Single-residue edits to a minibinder against LasR

The target is the transcriptional activator protein LasR from Pseudomonas aeruginosa.

Target sequence: MGSSHHHHHHSQDPMALVDGFLELERSSGKLEWSAILQKMASDLGFSKILFGLLPKDSQDYENAFIVGNYPAAWREHYDRAGYARVDPTVSHCTQSVLPIFWEPSIYQTRKQHEFFEEASAAGLVYGLTMPLHGARGELGALSLSVEAENRAEANRFMESVLPTLWMLKDYALQSGAGLAFEHP

Starting sequence of the 63-residue minibinder: MTEAEETIQALQEFLEREPDSGSLNAYVARRFIAALREADSNGDDRMLRLVIAVAEFFLKIAS

Here is the predicted structure of the unmutated complex.
């Protein structure tokens, strides 16, 4: 017994994907690029995203290309609390090309449990993080949050859209790296 | 052959037919091979099945 499809907005249509990529390539700046990416993610069913990218061998977060619609207060708190050293998805993205789902099991230390509680309070409960490894050594992450009634529902949804999301991630990486670090 | 090995072989055959080794499709195919190998080596059957499905979707739309 598979899922029933009644023309929901969770599109995996290759033509919609191509149209979105063309819009990303034609964008004139960071704000427009971010809005296009947010719309593509929203059309897939993800309410909040964060796209962050650093050039090769950089640890200079001040020069990071960061866009998305995460709550501003959460991003400020994250930076102030030094959560980059705690967030398990950060170390994962330096070591792996595979998505990491925000399962309770990835939060192992006391500080990671605190991080999970703080992120959950900010509305970032269910989601996944996709490592970004650019062709010129760029390193980053695309994180996406979904609203769901429970974890099983969230997981079924994320798995169902993963093929389209993965393609979105790779095209966004190429387009975003160009926008962030290259001059036409 | 395992399903992972079959999928890797299909991606390698795609790369052999790709006329431009620097193309986005060639880049993406190489990254799927890396992802399949990592998932397989981790013994993570759920992730492996997901990556296989993603790679098959890519091969379908890139053909």

Every structure and outcome here reflects a computed view of the interface, not a laboratory measurement.

Under Tyr27Arg, predicted affinity goes down relative to the parent, meaning the best design so far. In binder helix 2, Tyr27 hydrogen-bonds to the backbone of target His133 and rests against Ala135. Arginine trades both contacts for a hydrogen bond to target Gln174, while binder Arg31 leaves His133 to pair with target Asp170. A flat ring may suit this site better than a flexible, charged chain.

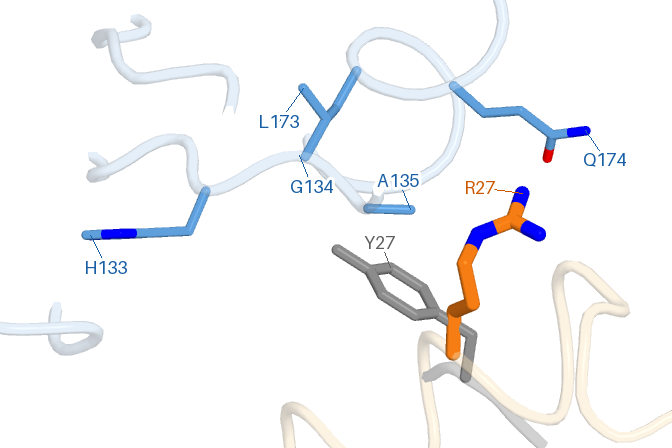
Tyr27Arg, with the old side chain gray, the new one orange, and target residues including His133, Ala135 and Gln174 blue. Dashes in these pictures mark polar contacts in a single prediction; the text goes by what most predictions agree on, which may be fewer bonds.

In the model, Val28Lys appears to leave the binder worse at binding LasR. Val28, in helix 2, sits against target Asp170, which lysine only grazes, forming no salt bridge despite its opposite charge. The longer side chain probably fits poorly this close to the target.

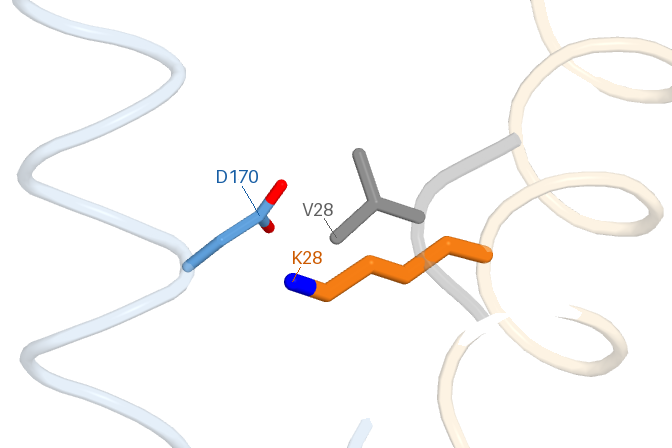
Val28Lys beside target Asp170.

The Phe58Val mutant is predicted to be far less able to bind. Both side chains contact target Met167 from binder helix 3, so the contacts alone do not explain the drop. Valine may bury much less of the methionine than a broad aromatic ring does.

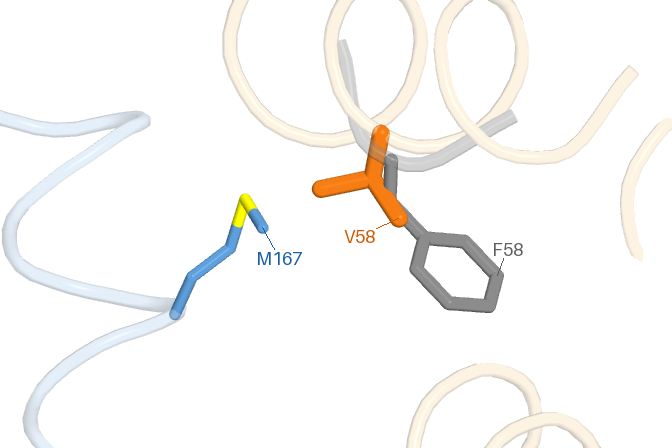
Phe58Val with target Met167.

With Leu50Ile, computed binding falls sharply. Leu50, in helix 3, lies against target Phe101, Glu159 and Leu162. Isoleucine loses Phe101, and binder Val54 also loses Leu162. Since the two side chains are equal in size, branching nearer the backbone is the likely problem.

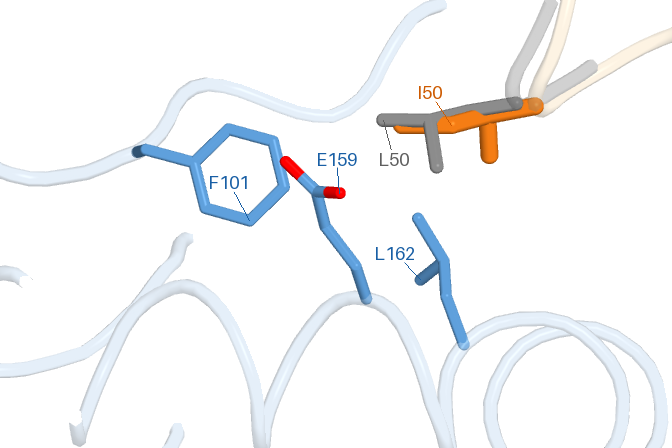
Leu50Ile among target Phe101, Glu159 and Leu162.

On evaluation, Ala35Phe is predicted to bind much more weakly than the parent. The methyl group of Ala35, in helix 2, meets target Trp166. The mutant cannot be placed reliably on the target, so its contacts are unknown, but there is plausibly no room for a ring.

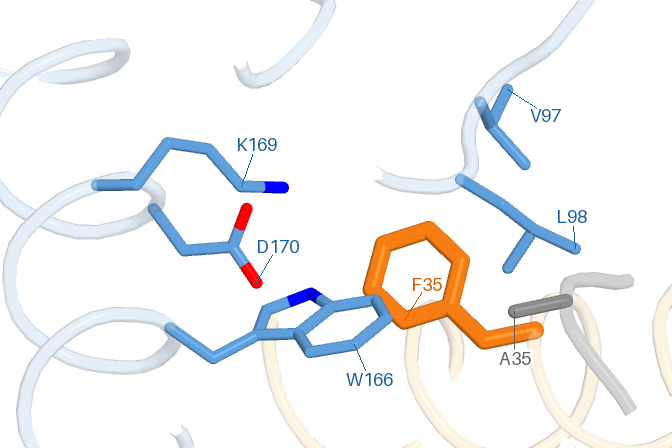
Ala35Phe near target Val97, Leu98 and Trp166.

Glu38Ile gives a far worse binder in the prediction. From helix 2, Glu38 hydrogen-bonds to target Ser96 and the backbone of Val97, and leans on Ser96 and Leu98. The mutant's binding geometry is uncertain, but an isoleucine side chain can make neither hydrogen bond, which may release this target loop.

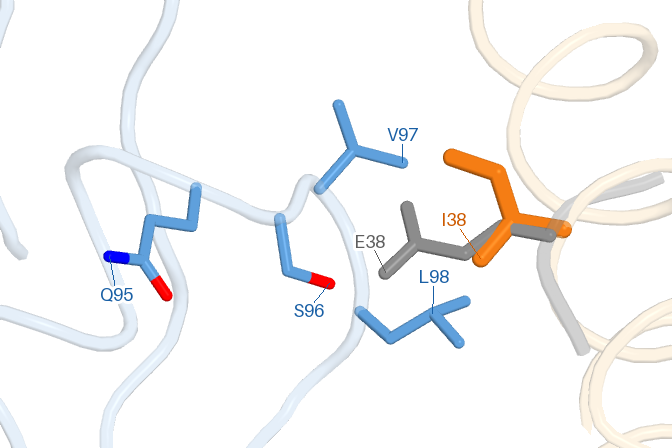
Glu38Ile by target Ser96, Val97 and Leu98.

Under Tyr27His, predicted affinity holds roughly steady, and the parent is retained. Histidine keeps the contact with target Ala135 but loses the hydrogen bond to His133, and binder Arg31 again shifts to target Asp170. The bond loss and the shift therefore seem tolerable, pointing to the missing ring or added charge as the liability in Tyr27Arg.

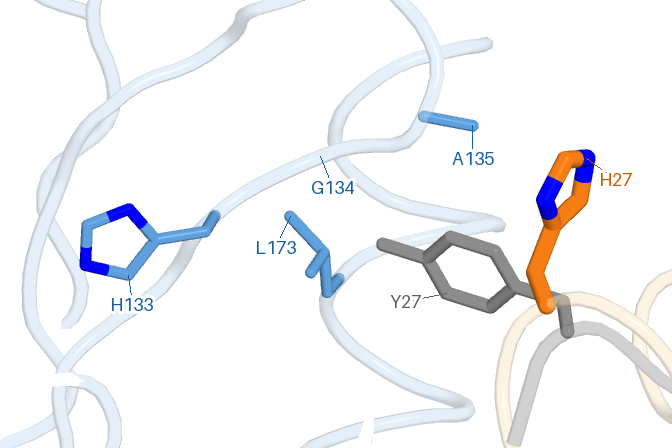
Tyr27His near target His133, Ala135 and Leu173.

As modelled, Asn42Asp appears to make the binder worse at engaging the target. Either residue at this helix 2 position only brushes target Leu98, while binder Phe58 loses its contact with target Met167 in the mutant. The added negative charge could matter, but the contacts give no clear explanation.

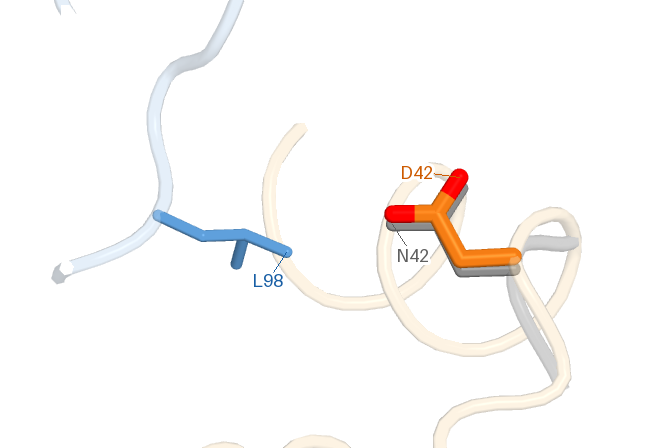
Asn42Asp with target Leu98.

The Arg31Tyr mutant is expected to be better able to bind, and it becomes the parent. Arg31, in helix 2, touches target His133 but holds its positive charge near target Lys169. Tyrosine keeps His133, adds packing against target Val97 and Trp166, and hydrogen-bonds to the backbones of Val97 and Pro131. Relief of charge repulsion and a well-anchored ring probably both help. The gain comes even though binder Phe58 loses contact with target Met167.

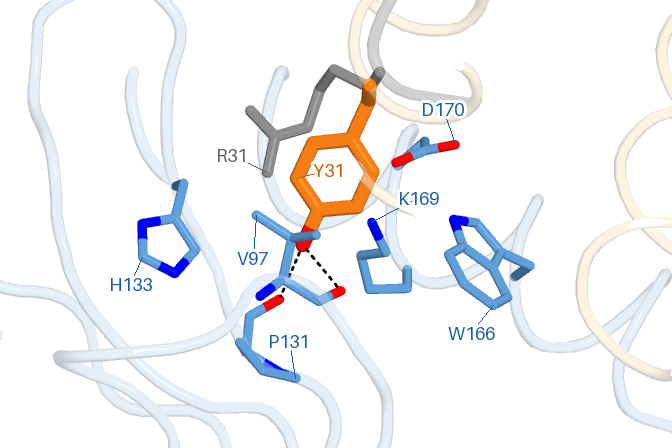
Arg31Tyr among target Val97, Pro131, His133, Trp166 and Lys169.

When Phe57Tyr is added to this new parent, predicted binding goes down. Phe57, in helix 3, covers target Pro163 and Met167, whereas tyrosine retains only Pro163. The polar hydroxyl may displace the ring on this nonpolar patch.

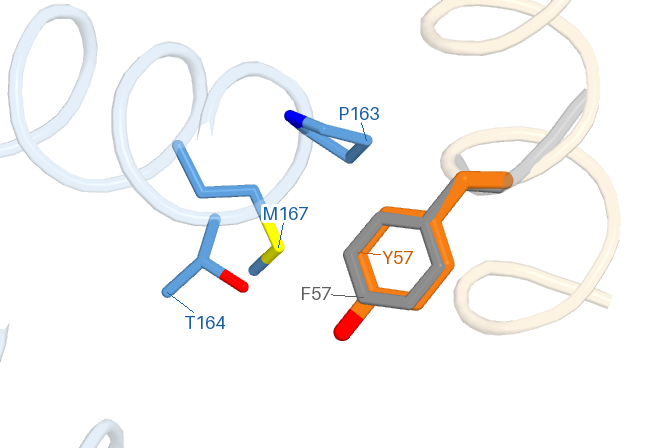
Phe57Tyr near target Pro163, Thr164 and Met167.

Evaluated next, Ala34Val is computed to bind about as strongly as the parent and is not carried forward. Alanine at this helix 2 position scarcely reaches target Val97, while valine packs against it. The extra nonpolar contact seems to be accommodated without adding much.

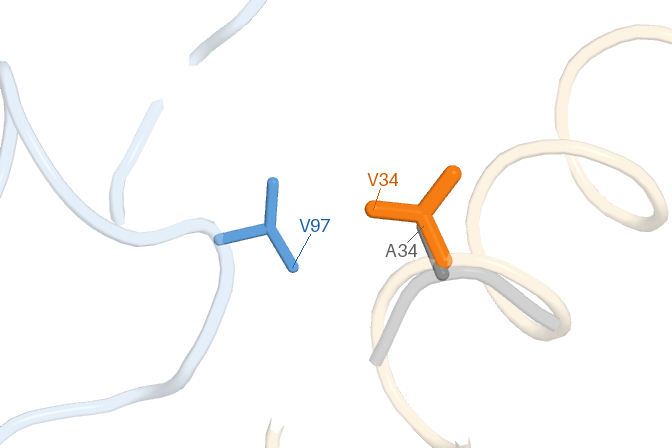
Ala34Val beside target Val97.

Ala39Pro yields a much poorer predicted binder. Ala39 nestles against target Leu98, and the mutant has no dependable bound arrangement to compare. Proline lacks the backbone amide hydrogen that a helix needs, so it may distort helix 2 right beside the hydrogen bonds of binder Glu38.

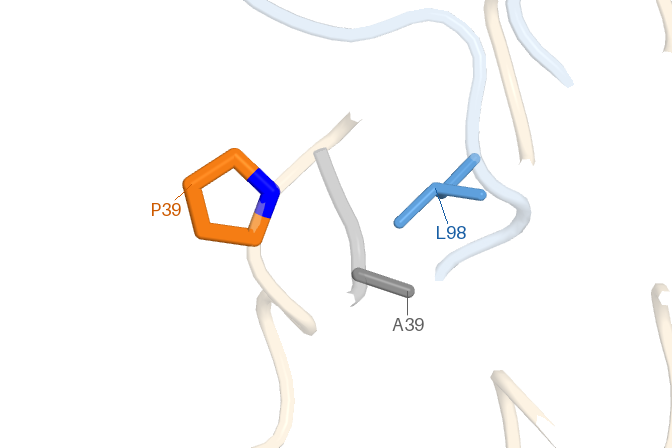
Ala39Pro with target Leu98.

Under Val28Ser, predicted affinity goes up, and the edit joins Arg31Tyr in the parent. Valine simply rests on target Asp170, whereas serine hydrogen-bonds to it. Binder Leu24 also gains contact with Asp170, and binder Tyr27 with target Leu173. A small hydroxyl-bearing side chain plausibly satisfies the carboxylate and lets helix 2 settle closer, as the long lysine presumably could not.

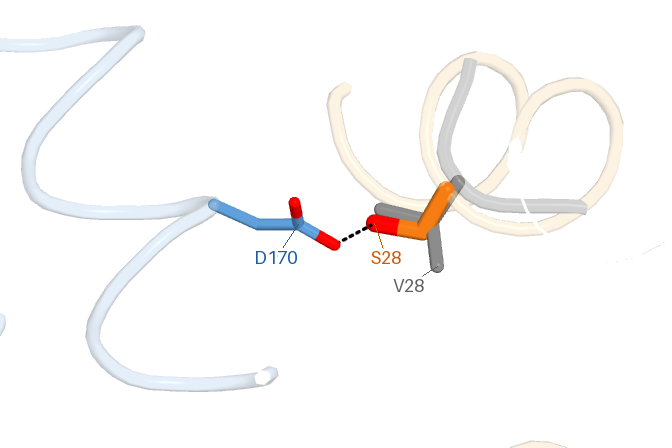
Val28Ser beside target Asp170.

In the model, Arg46Met appears to leave the binder worse at binding. In the current parent, Arg46 of helix 3 lies on target Phe101 and forms salt bridges with Glu103 and Glu159. Methionine makes only glancing contact with Glu159. The lost interactions likely outweigh a new contact between binder Ile61 and target Pro14.

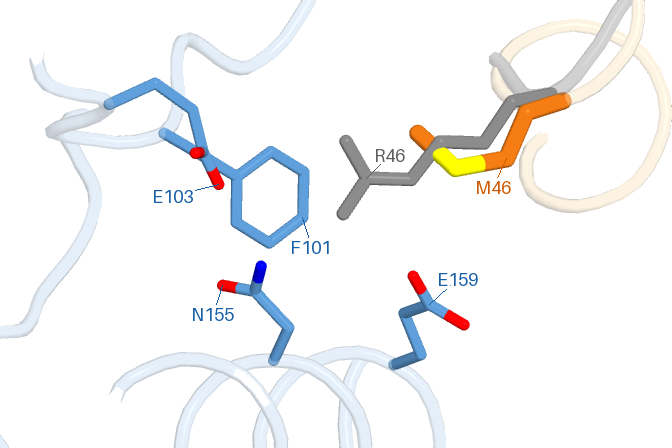
Arg46Met near target Phe101, Glu103 and Glu159.

The Asn25Pro mutant is predicted to be about as able to bind as the parent, which stays unchanged. Neither residue makes a lasting contact with the target. Position 25 lies early in helix 2, where proline is probably less disruptive than at position 39.

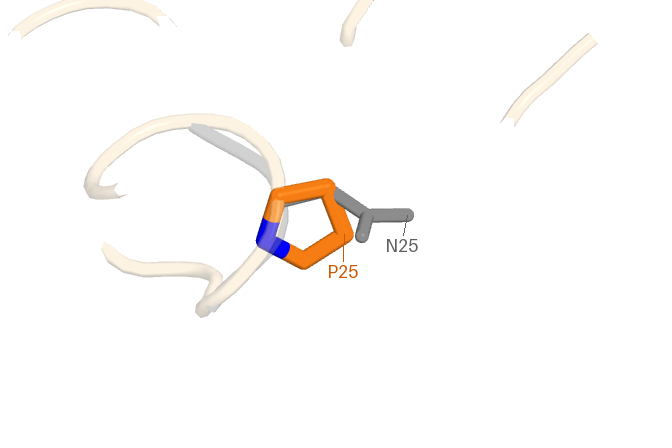
Asn25Pro, with no target residue close enough to be drawn.

With Val54Leu, modelled binding drops steeply. Both residues contact target Leu162, Pro163 and Trp166 from helix 3, but in the mutant binder Arg46 and Met47 lose target Phe101, and Arg46 loses its salt bridge to Glu103. The larger leucine may act as a wedge that lifts the earlier part of the helix.

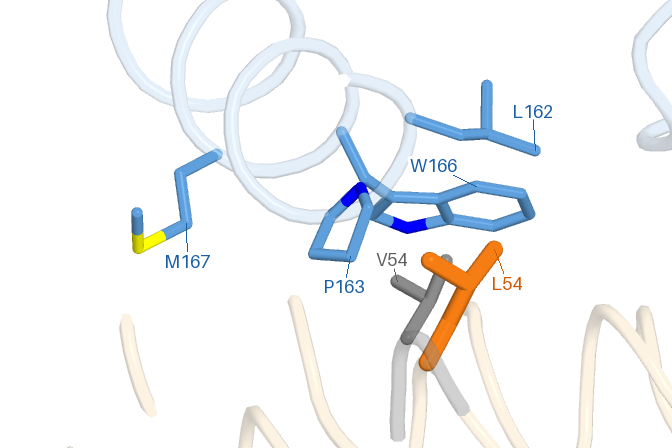
Val54Leu among target Leu162, Pro163, Trp166 and Met167.

On evaluation, Arg46Phe is expected to bind more weakly than the parent. The ring lies against target Glu159 but gives up both salt bridges and the contact with target Phe101. Together with Arg46Met, this suggests that nonpolar bulk cannot replace positive charge at this acidic patch.

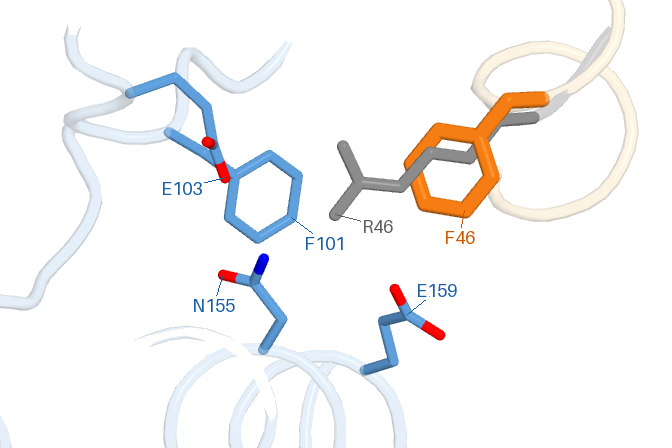
Arg46Phe near target Phe101, Glu103 and Glu159.

The best design overall carries Val28Ser and Arg31Tyr. It is predicted to bind far better than the starting design, and its interface is modelled with confidence.

Final sequence: MTEAEETIQALQEFLEREPDSGSLNAYSARYFIAALREADSNGDDRMLRLVIAVAEFFLKIAS

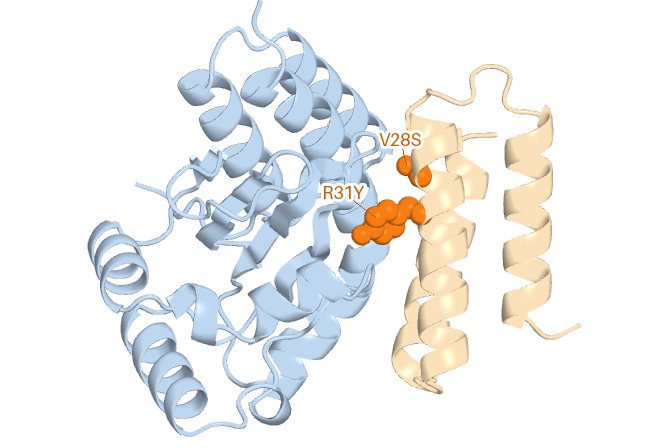
The whole final complex, with the target pale blue, the binder pale orange, and the edited side chains Ser28 and Tyr31 as orange spheres.

The predictions favor a binder whose two contacting helices fit closely around target Trp166 and its nonpolar neighbors. Binder Tyr31, Phe32, Ala35, Val51 and Val54 surround that tryptophan, and small side chains are preferred at 35 and 54. Position 50 favors leucine, which reaches target Phe101, while 57 and 58 favor phenylalanine, both meeting target Met167 in the final model.

Around this core, the predictions favor matched polar groups: a small hydrogen-bond donor at 28 for target Asp170, tyrosine at 31 for the target backbone at Val97 and Pro131, glutamate at 38 for target Ser96 and Val97, and arginine at 46 for target Glu103 and Glu159. Position 27 accepts either a tyrosine or a histidine ring, and positions 25 and 34 show some latitude.

The predictions argue against long, positively charged side chains at binder positions 27, 28 and 31, nonpolar replacements at 38 and 46, and aspartate at 42. They also disfavor extra bulk at 35 or 54, proline at 39, branching near the backbone at 50, an added hydroxyl at 57, and a small side chain at 58.